# Editing a minibinder against a Roseburia cobinamide kinase

The target is the bifunctional adenosylcobinamide kinase/adenosylcobinamide-phosphate guanylyltransferase from an unclassified Roseburia.

Target sequence: MIVITGGAYQGKLEVAKNLCKKKNPVIAEGESASQKELEQADIIAHFHLYIKRLMEEGGVPENQVQELIQKNPTVILEITQLGCGVVPMEAFDRSYREKVGRISCQLAETAEAVYLVNCGISKRLK

Starting binder: HESEAERRRRERIEREYEEFAAFLIEALKKRGVSEKTVEEFAELMRESLEAAEKNPSLWEELSAEVSSVDSNELYVQLIVAAN

The two are predicted to dock like this:
């Protein structure tokens, strides 16, 4: 799988589309897509919002993410770094930010490629 | 035409961004990140500044990136994990 990360609105989705070999890639929305849609997508947009859903459901997000990648090993993940901005006051929001960071690191370790995107500029880290 | 207030804000963002980039580069080196990866990151930071100089609307994007101290450690951990 491939990880595309960076701050919000930095052009990550455009980078993901350019990396995809398909003319019309199937893009699944992490906030709302069904499990089957995620498993069949070329690109998953807003993967941090998928992680949020998993936390709200009360499961073990790390395991569910690993299972998804096993079923869709060529997927491109678009993940927003949540560490930018004011420290959240709510305990859930702090836990959420930490969980996204931890899962992003786990994904980055196993990914075939990792891209960091800033101001529409991408650099391959791995 | 840029106002005096707009110019002062842009100069502050530029300074803060340069400090942010320098801090991250040093943190990456201390964590043993390869020279090639540090160079790619440093180049991204320089190119982002150059882009903002050509497109002033990007200064707000750079400002959003540097506004949190706690996020710097997670950012470093991500780059280390990728290396």
């Amino acid at each position: 799988m491939i990880v595309i990360t960076g701050g919000a609105y930095q052009g990550k989705l455009e980078v993901a589309k350019n990396l995809c070999k398909k003319k019309n890639p199937v893009i699944a929305e992490g906030e709302s897509a069904s499990q089957k849609e995620l498993e069949q997508a070329d690109i998953i947009a807003h993967f941090h919002l998928y992680i949020k859903r998993l936390m709200e459901e009360g499961g073990v997000p790390e395991n569910q993410v690993q299972e998804l990648i096993q079923k869709n090993p060529t997927v491109i993940l678009e993940i927003t770094q949540l560490g930018c901005g004011v420290v959240p006051m709510e305990a859930f929001d702090r836990s959420y930010r930490e969980k996204v960071g931890r899962i992003s690191c786990q994904l980055a370790e196993t990914a075939e490629a990792v891209y960091l995107v800033n101001c529409g500029i991408s650099k391959r880290l791995k | 035409h840029e106002s005096e207030a707009e110019r002062r804000r842009r100069e502050r963002i530029e300074r803060e961004y340069e400090e942010f980039a320098a801090f991250l580069i040093e943190a990456l080196k201390k964590r043993g990140v390869s020279e090639k990866t540090v160079e790619e990151f440093a180049e991204l930071m320089r190119e982002s500044l150059e882009a903002a100089e050509k497109n002033p609307s990007l200064w707000e994007e750079l400002s959003a990136e540097v506004s949190s101290v706690d996020s710097n450690e997670l950012y470093v951990q991500l780059i280390v994990a990728a290396n």

Every structure here, and every gain, loss or tie in binding, is computed rather than measured.

## S48D/L74V

Adding S48D/L74V to the starting binder should make binding much weaker. In helix 2, S48 hydrogen-bonds to the target's N118 and rests against C119, while L74 in helix 4 only grazes target R97. The mutant cannot be placed reliably, perhaps because a carboxylate is costly to bury at 48.

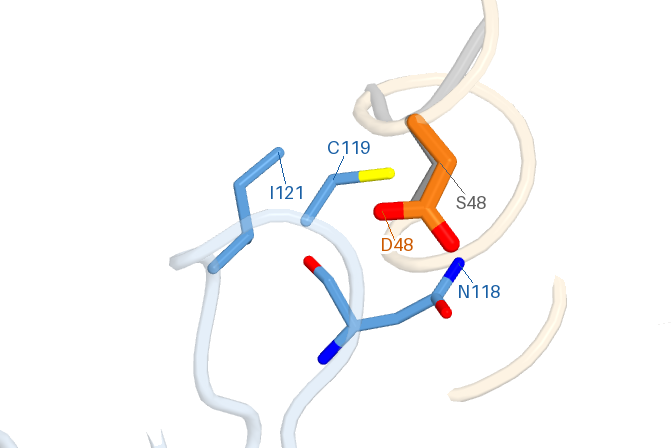
S48D, overlaid on the earlier pose, near N118, C119 and I121, with the old side chain gray, the new one orange and target residues blue. Throughout, dashed lines are the polar contacts of just the one model drawn; some don't hold up in repeat predictions, and the text doesn't count them.

## L44A/E47V/A82V

L44A/E47V/A82V brings a large predicted loss of affinity, with no dependable pose. L44 normally nestles among target L116, N118, I121 and K123, and E47 forms a salt bridge to that lysine. The edits remove both hydrophobic bulk and charge there, and may also crowd A82's contact with target V114.

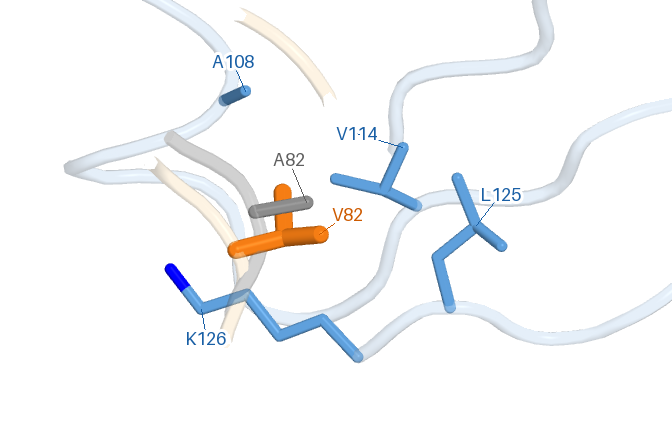
A82V with target A108, V114, L125 and K126.

## Q77L/A82M

Under Q77L/A82M, modelled binding is far worse. Q77 only skims target C105, whereas A82 sits directly against V114. Methionine may be too long for that spot, though without a credible complex this is conjecture.

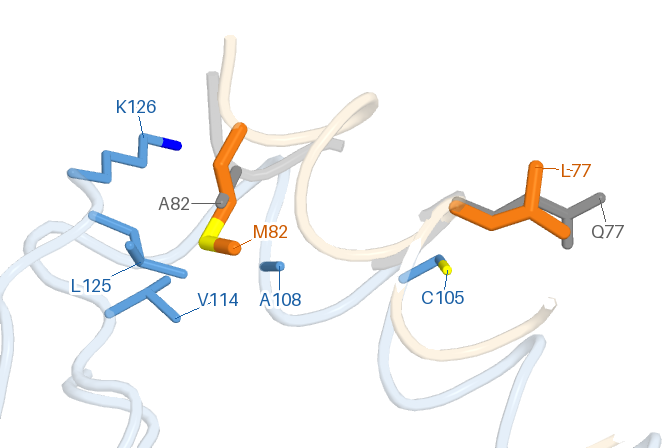
Q77L/A82M with target C105, A108 and V114.

## L62F/L78N

It would seem that L62F/L78N leaves predicted affinity much lower. L62 in helix 3 leans on target C119, and L78 lies against target T5 and S104. One leucine becomes bulkier and the other polar, and either could explain why no clear pose emerges.

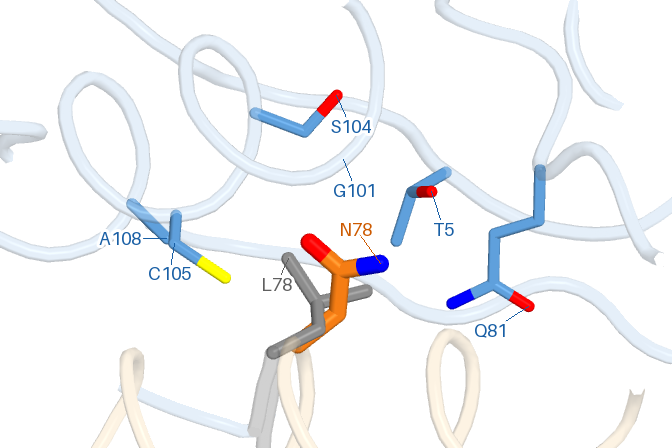
L78N with target T5, S104 and C105.

## I79S/A81Y

Adding I79S/A81Y should weaken binding greatly, and the mutant's placement is uncertain. I79 hardly reaches target L125, so serine might matter more to the binder's own fold. A81 meets C105 on a target helix, where a tyrosine ring may not fit.

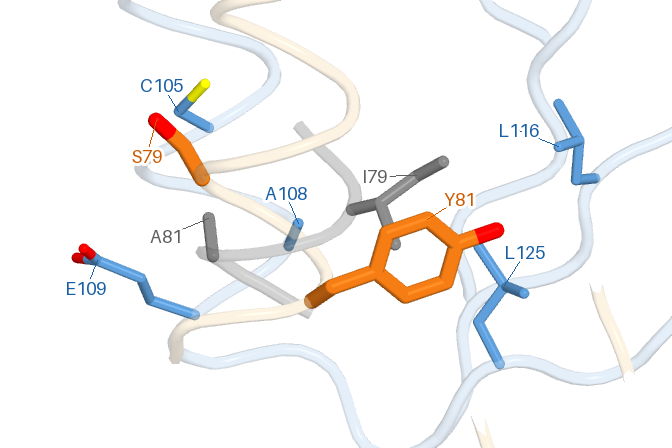
I79S/A81Y, overlaid on the earlier pose, near target C105, A108 and L125.

## E47W/S48Y

The prediction for E47W/S48Y is a steep drop in affinity. Two large aromatics replace the residues that bond to target K123 and N118. No trustworthy pose remains, plausibly through crowding as well as lost polar pairing.

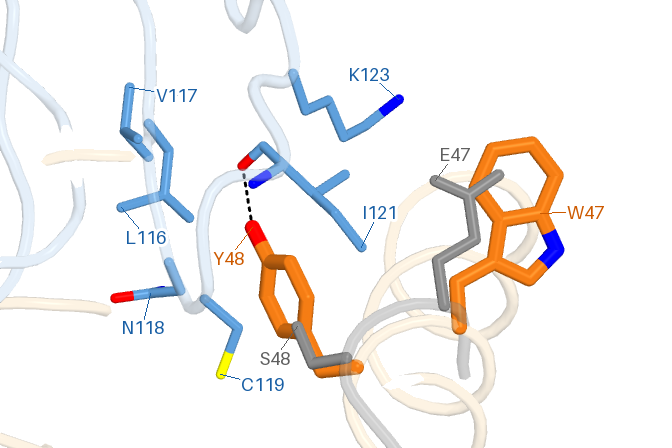
E47W/S48Y with target N118, C119, I121 and K123.

## E43D/A64R/L74Q

Under E43D/A64R/L74Q, computed binding is better, and this mutant becomes the running best. Where leucine merely brushed target R97, Q74 hydrogen-bonds to the backbone of target G83, while the binder's S71 gives up its bond there. The shorter D43 loses the salt bridge to target K123, and R64, like alanine, only skirts target C84 and G85. An amide suits exposed loop backbone, so Q74 is a plausible contributor, but its effect is not isolated.

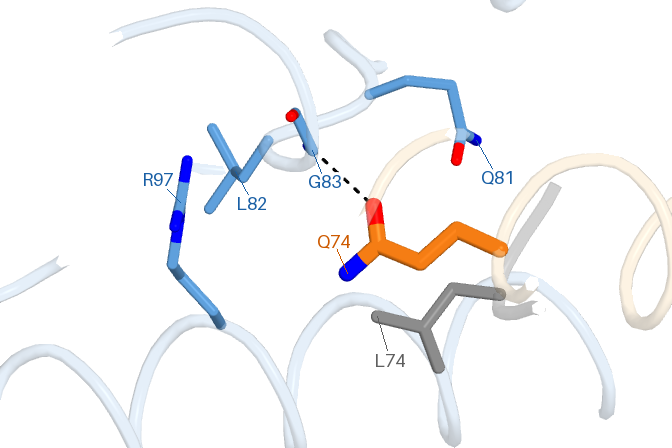
L74Q with target Q81, L82, G83 and R97.

## E61G/L78K/A82G

E61G/L78K/A82G appears to leave predicted affinity far below the running best, with no settled pose. E61 has little contact with target A8 and Q10, but lysine at 78 brings charge to leucine's seat on T5 and S104. G82 loses the methyl that meets target V114, and both glycines could loosen their helices.

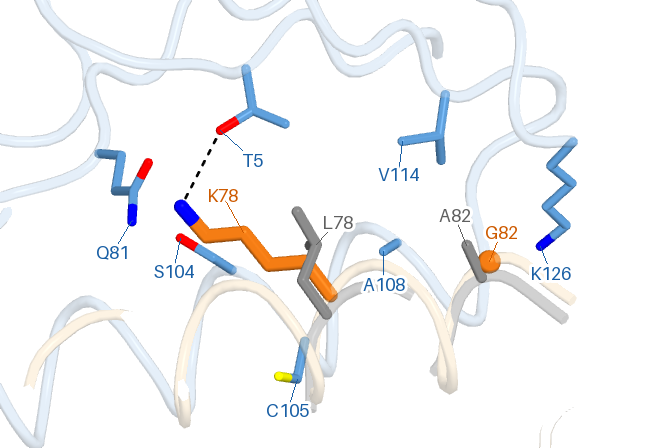
L78K/A82G with target T5, S104 and V114.

## E65Q/S68D

Adding E65Q/S68D should make binding tighter, and both edits join the running best. Q65 keeps glutamate's hydrogen bond to target N118, now without a charge. In the binder's loop, D68 retains serine's bond to the backbone of target C84 and still touches G83, though it no longer bonds there. Binder L62 also eases off target C119, so the contacts do not explain the gain.

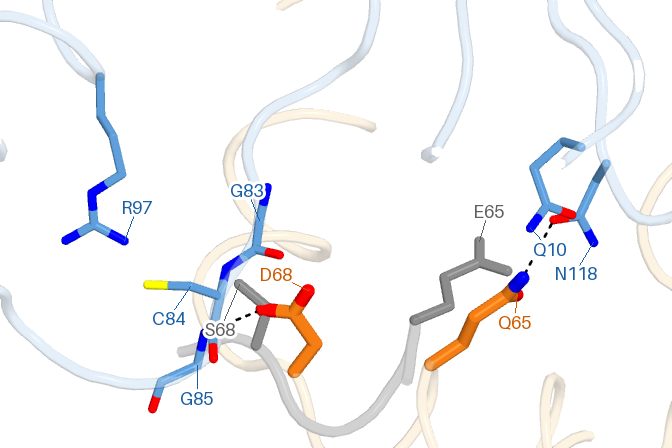
E65Q/S68D with target G83, C84 and N118.

## S48A/E61G

For S48A/E61G, the forecast is a large loss of affinity. A48 still touches target N118 and C119 but cannot hydrogen-bond, and G61 forfeits the bond that E61 makes to target Q10 in the running best. Binder D68 gains a salt bridge to target R97, apparently too little compensation. The result suggests that at least one of the lost bonds matters, although glycine may also destabilize helix 3.

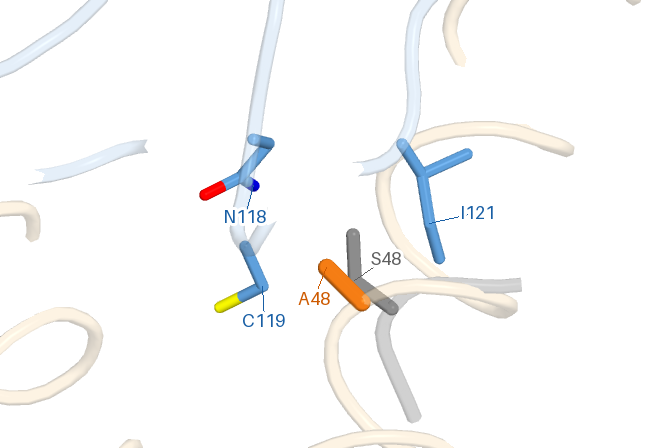
S48A with target N118, C119 and I121.

## A81H/A82F

Under A81H/A82F, predicted binding is much worse. Rings replace the two methyl groups facing target C105 and V114, and the model finds no convincing complex. This end of helix 4 probably lies too close to the target for such bulk.

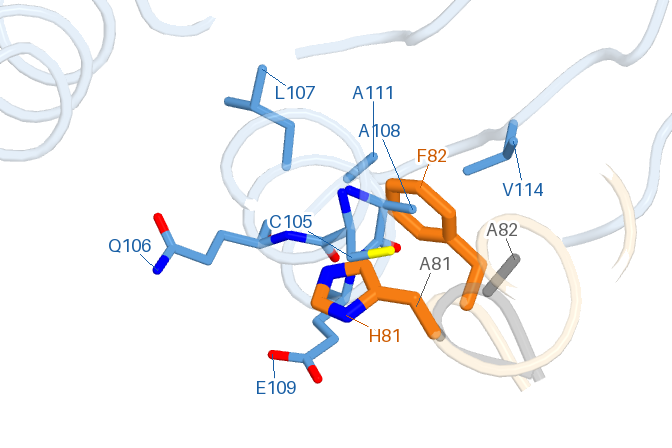
A81H/A82F, overlaid on the earlier pose, near target C105, A108 and V114.

## E47R/L62Q/D70K

It would seem that E47R/L62Q/D70K lowers computed affinity sharply, leaving the pose unresolved. R47 puts a positive charge where glutamate pairs with target K123. D70 lies against target G83, and lysine there would be near target R97, so repulsion is plausible at both sites. L62 by now scarcely contacts target C119.

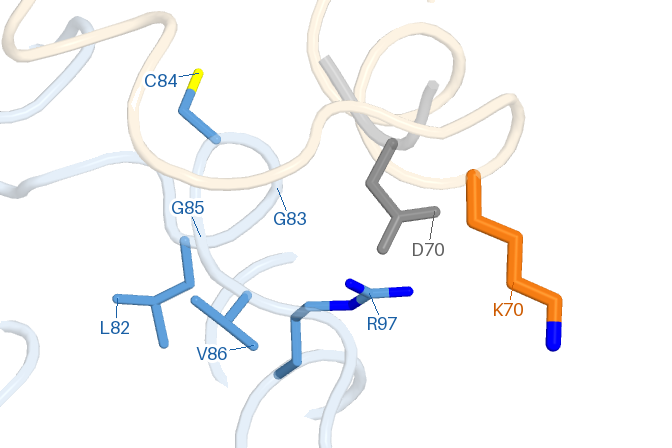
D70K with target G83, C84 and R97.

## D43Y/L58V/Q77Y

Adding D43Y/L58V/Q77Y should make binding far weaker. D43 and Q77 only graze target K123 and C105, while L58 rests on C119. Valine may fall short of that cysteine, or the tyrosines may intrude; no reliable pose is available to decide.

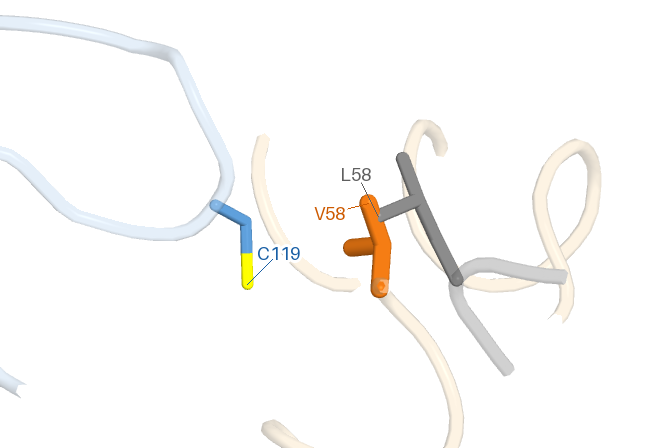
L58V with target C119.

## L58Y/E61K

L58Y/E61K registers as a predicted loss of affinity. Y58 still meets target C119, and binder L62 regains its contact there. K61 trades the hydrogen bond to target Q10 for one to the backbone of Y9, and lies against that residue. The Q10 bond may be the more valuable, but the contacts give no clear explanation.

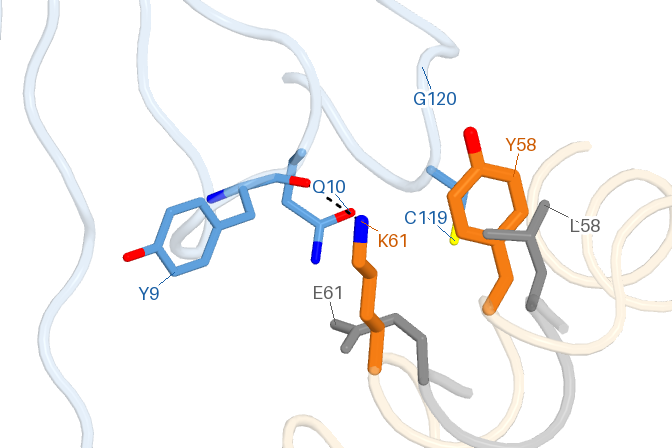
L58Y/E61K with target Y9, Q10 and C119.

## S71E/Y75T

Under S71E/Y75T, modelled binding is better, making this the running best. T75 exchanges tyrosine's contact with target L116 for a hydrogen bond to Q81. E71 lightly touches target G7, Q81, L82 and G83, where serine only brushed G83. Binder L78 now also reaches target A108, so perhaps a smaller residue at 75 lets helix 4 settle more snugly.

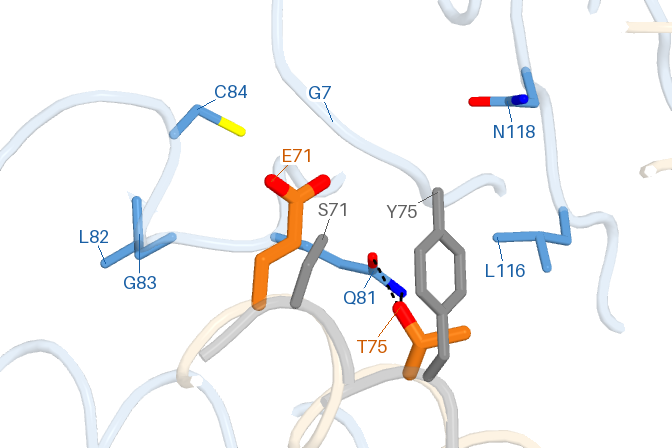
S71E/Y75T with target Q81, G83 and L116.

## E39D/D70E/E71F

It would seem that E39D/D70E/E71F leaves predicted affinity about where it was, so these edits are not kept. Position 39 has no lasting target contact either way. E70 preserves aspartate's salt bridge to target R97 and adds contact with C84. F71 lies against target G7, Q81 and G83, and its backbone bonds to Q81. However, binder Q74 loses its bond to the backbone of target L82, and L78 leaves A108, which may offset the additions.

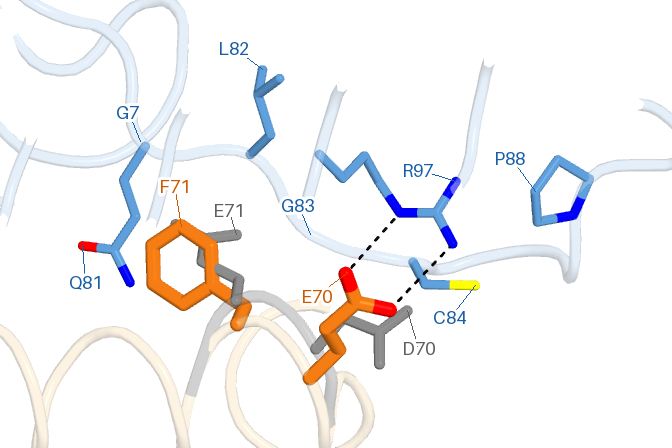
D70E/E71F with target G7, Q81, G83, C84 and R97.

## The final design and what the target wants

The best design carries E43D/A64R/E65Q/S68D/S71E/L74Q/Y75T and is predicted to bind far better than the start, with a confidently modelled interface.

Final binder: HESEAERRRRERIEREYEEFAAFLIEALKKRGVSEKTVEEFADLMRESLEAAEKNPSLWEELSRQVSDVDENEQTVQLIVAAN

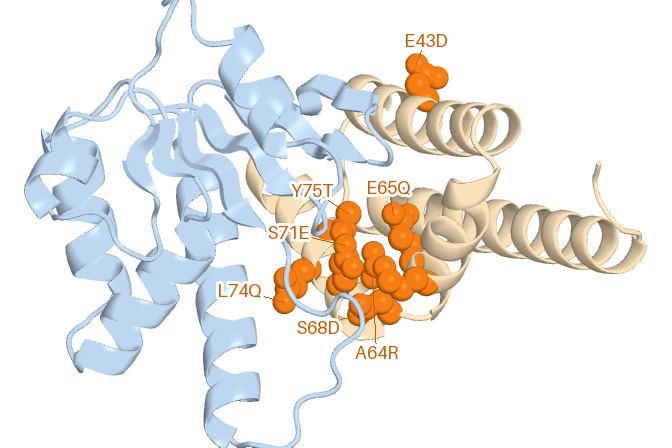
The final complex, with the target pale blue, the binder pale orange and the changed side chains as orange spheres.

Since every mutant combines edits, preferences at single positions are inferences. Along the target's strands, the predictions favor keeping hydrophobic F41 and L44 against L116, an acid at 47 for K123, and Y17, S48 and Q65 hydrogen-bonded to N118. They also favor retaining L58 beside target C119 and E61 opposite Q10.

Around the target's Q81–C84 loop, polar side chains fare well: D68 and Q74 for its backbone, T75 for Q81, and an acid at 70 for nearby R97. Positions 43 and 71 look more forgiving. Further along helix 4, the predictions favor leucine at 78 against target T5, S104 and A108, and alanines at 81 and 82 against C105 and V114.

The changes to avoid, judging by the mutants predicted to lose most, are bulk at 81 or 82, polarity at 78, positive charge at 47 or 70, glycine in the contact helices, and replacement of S48.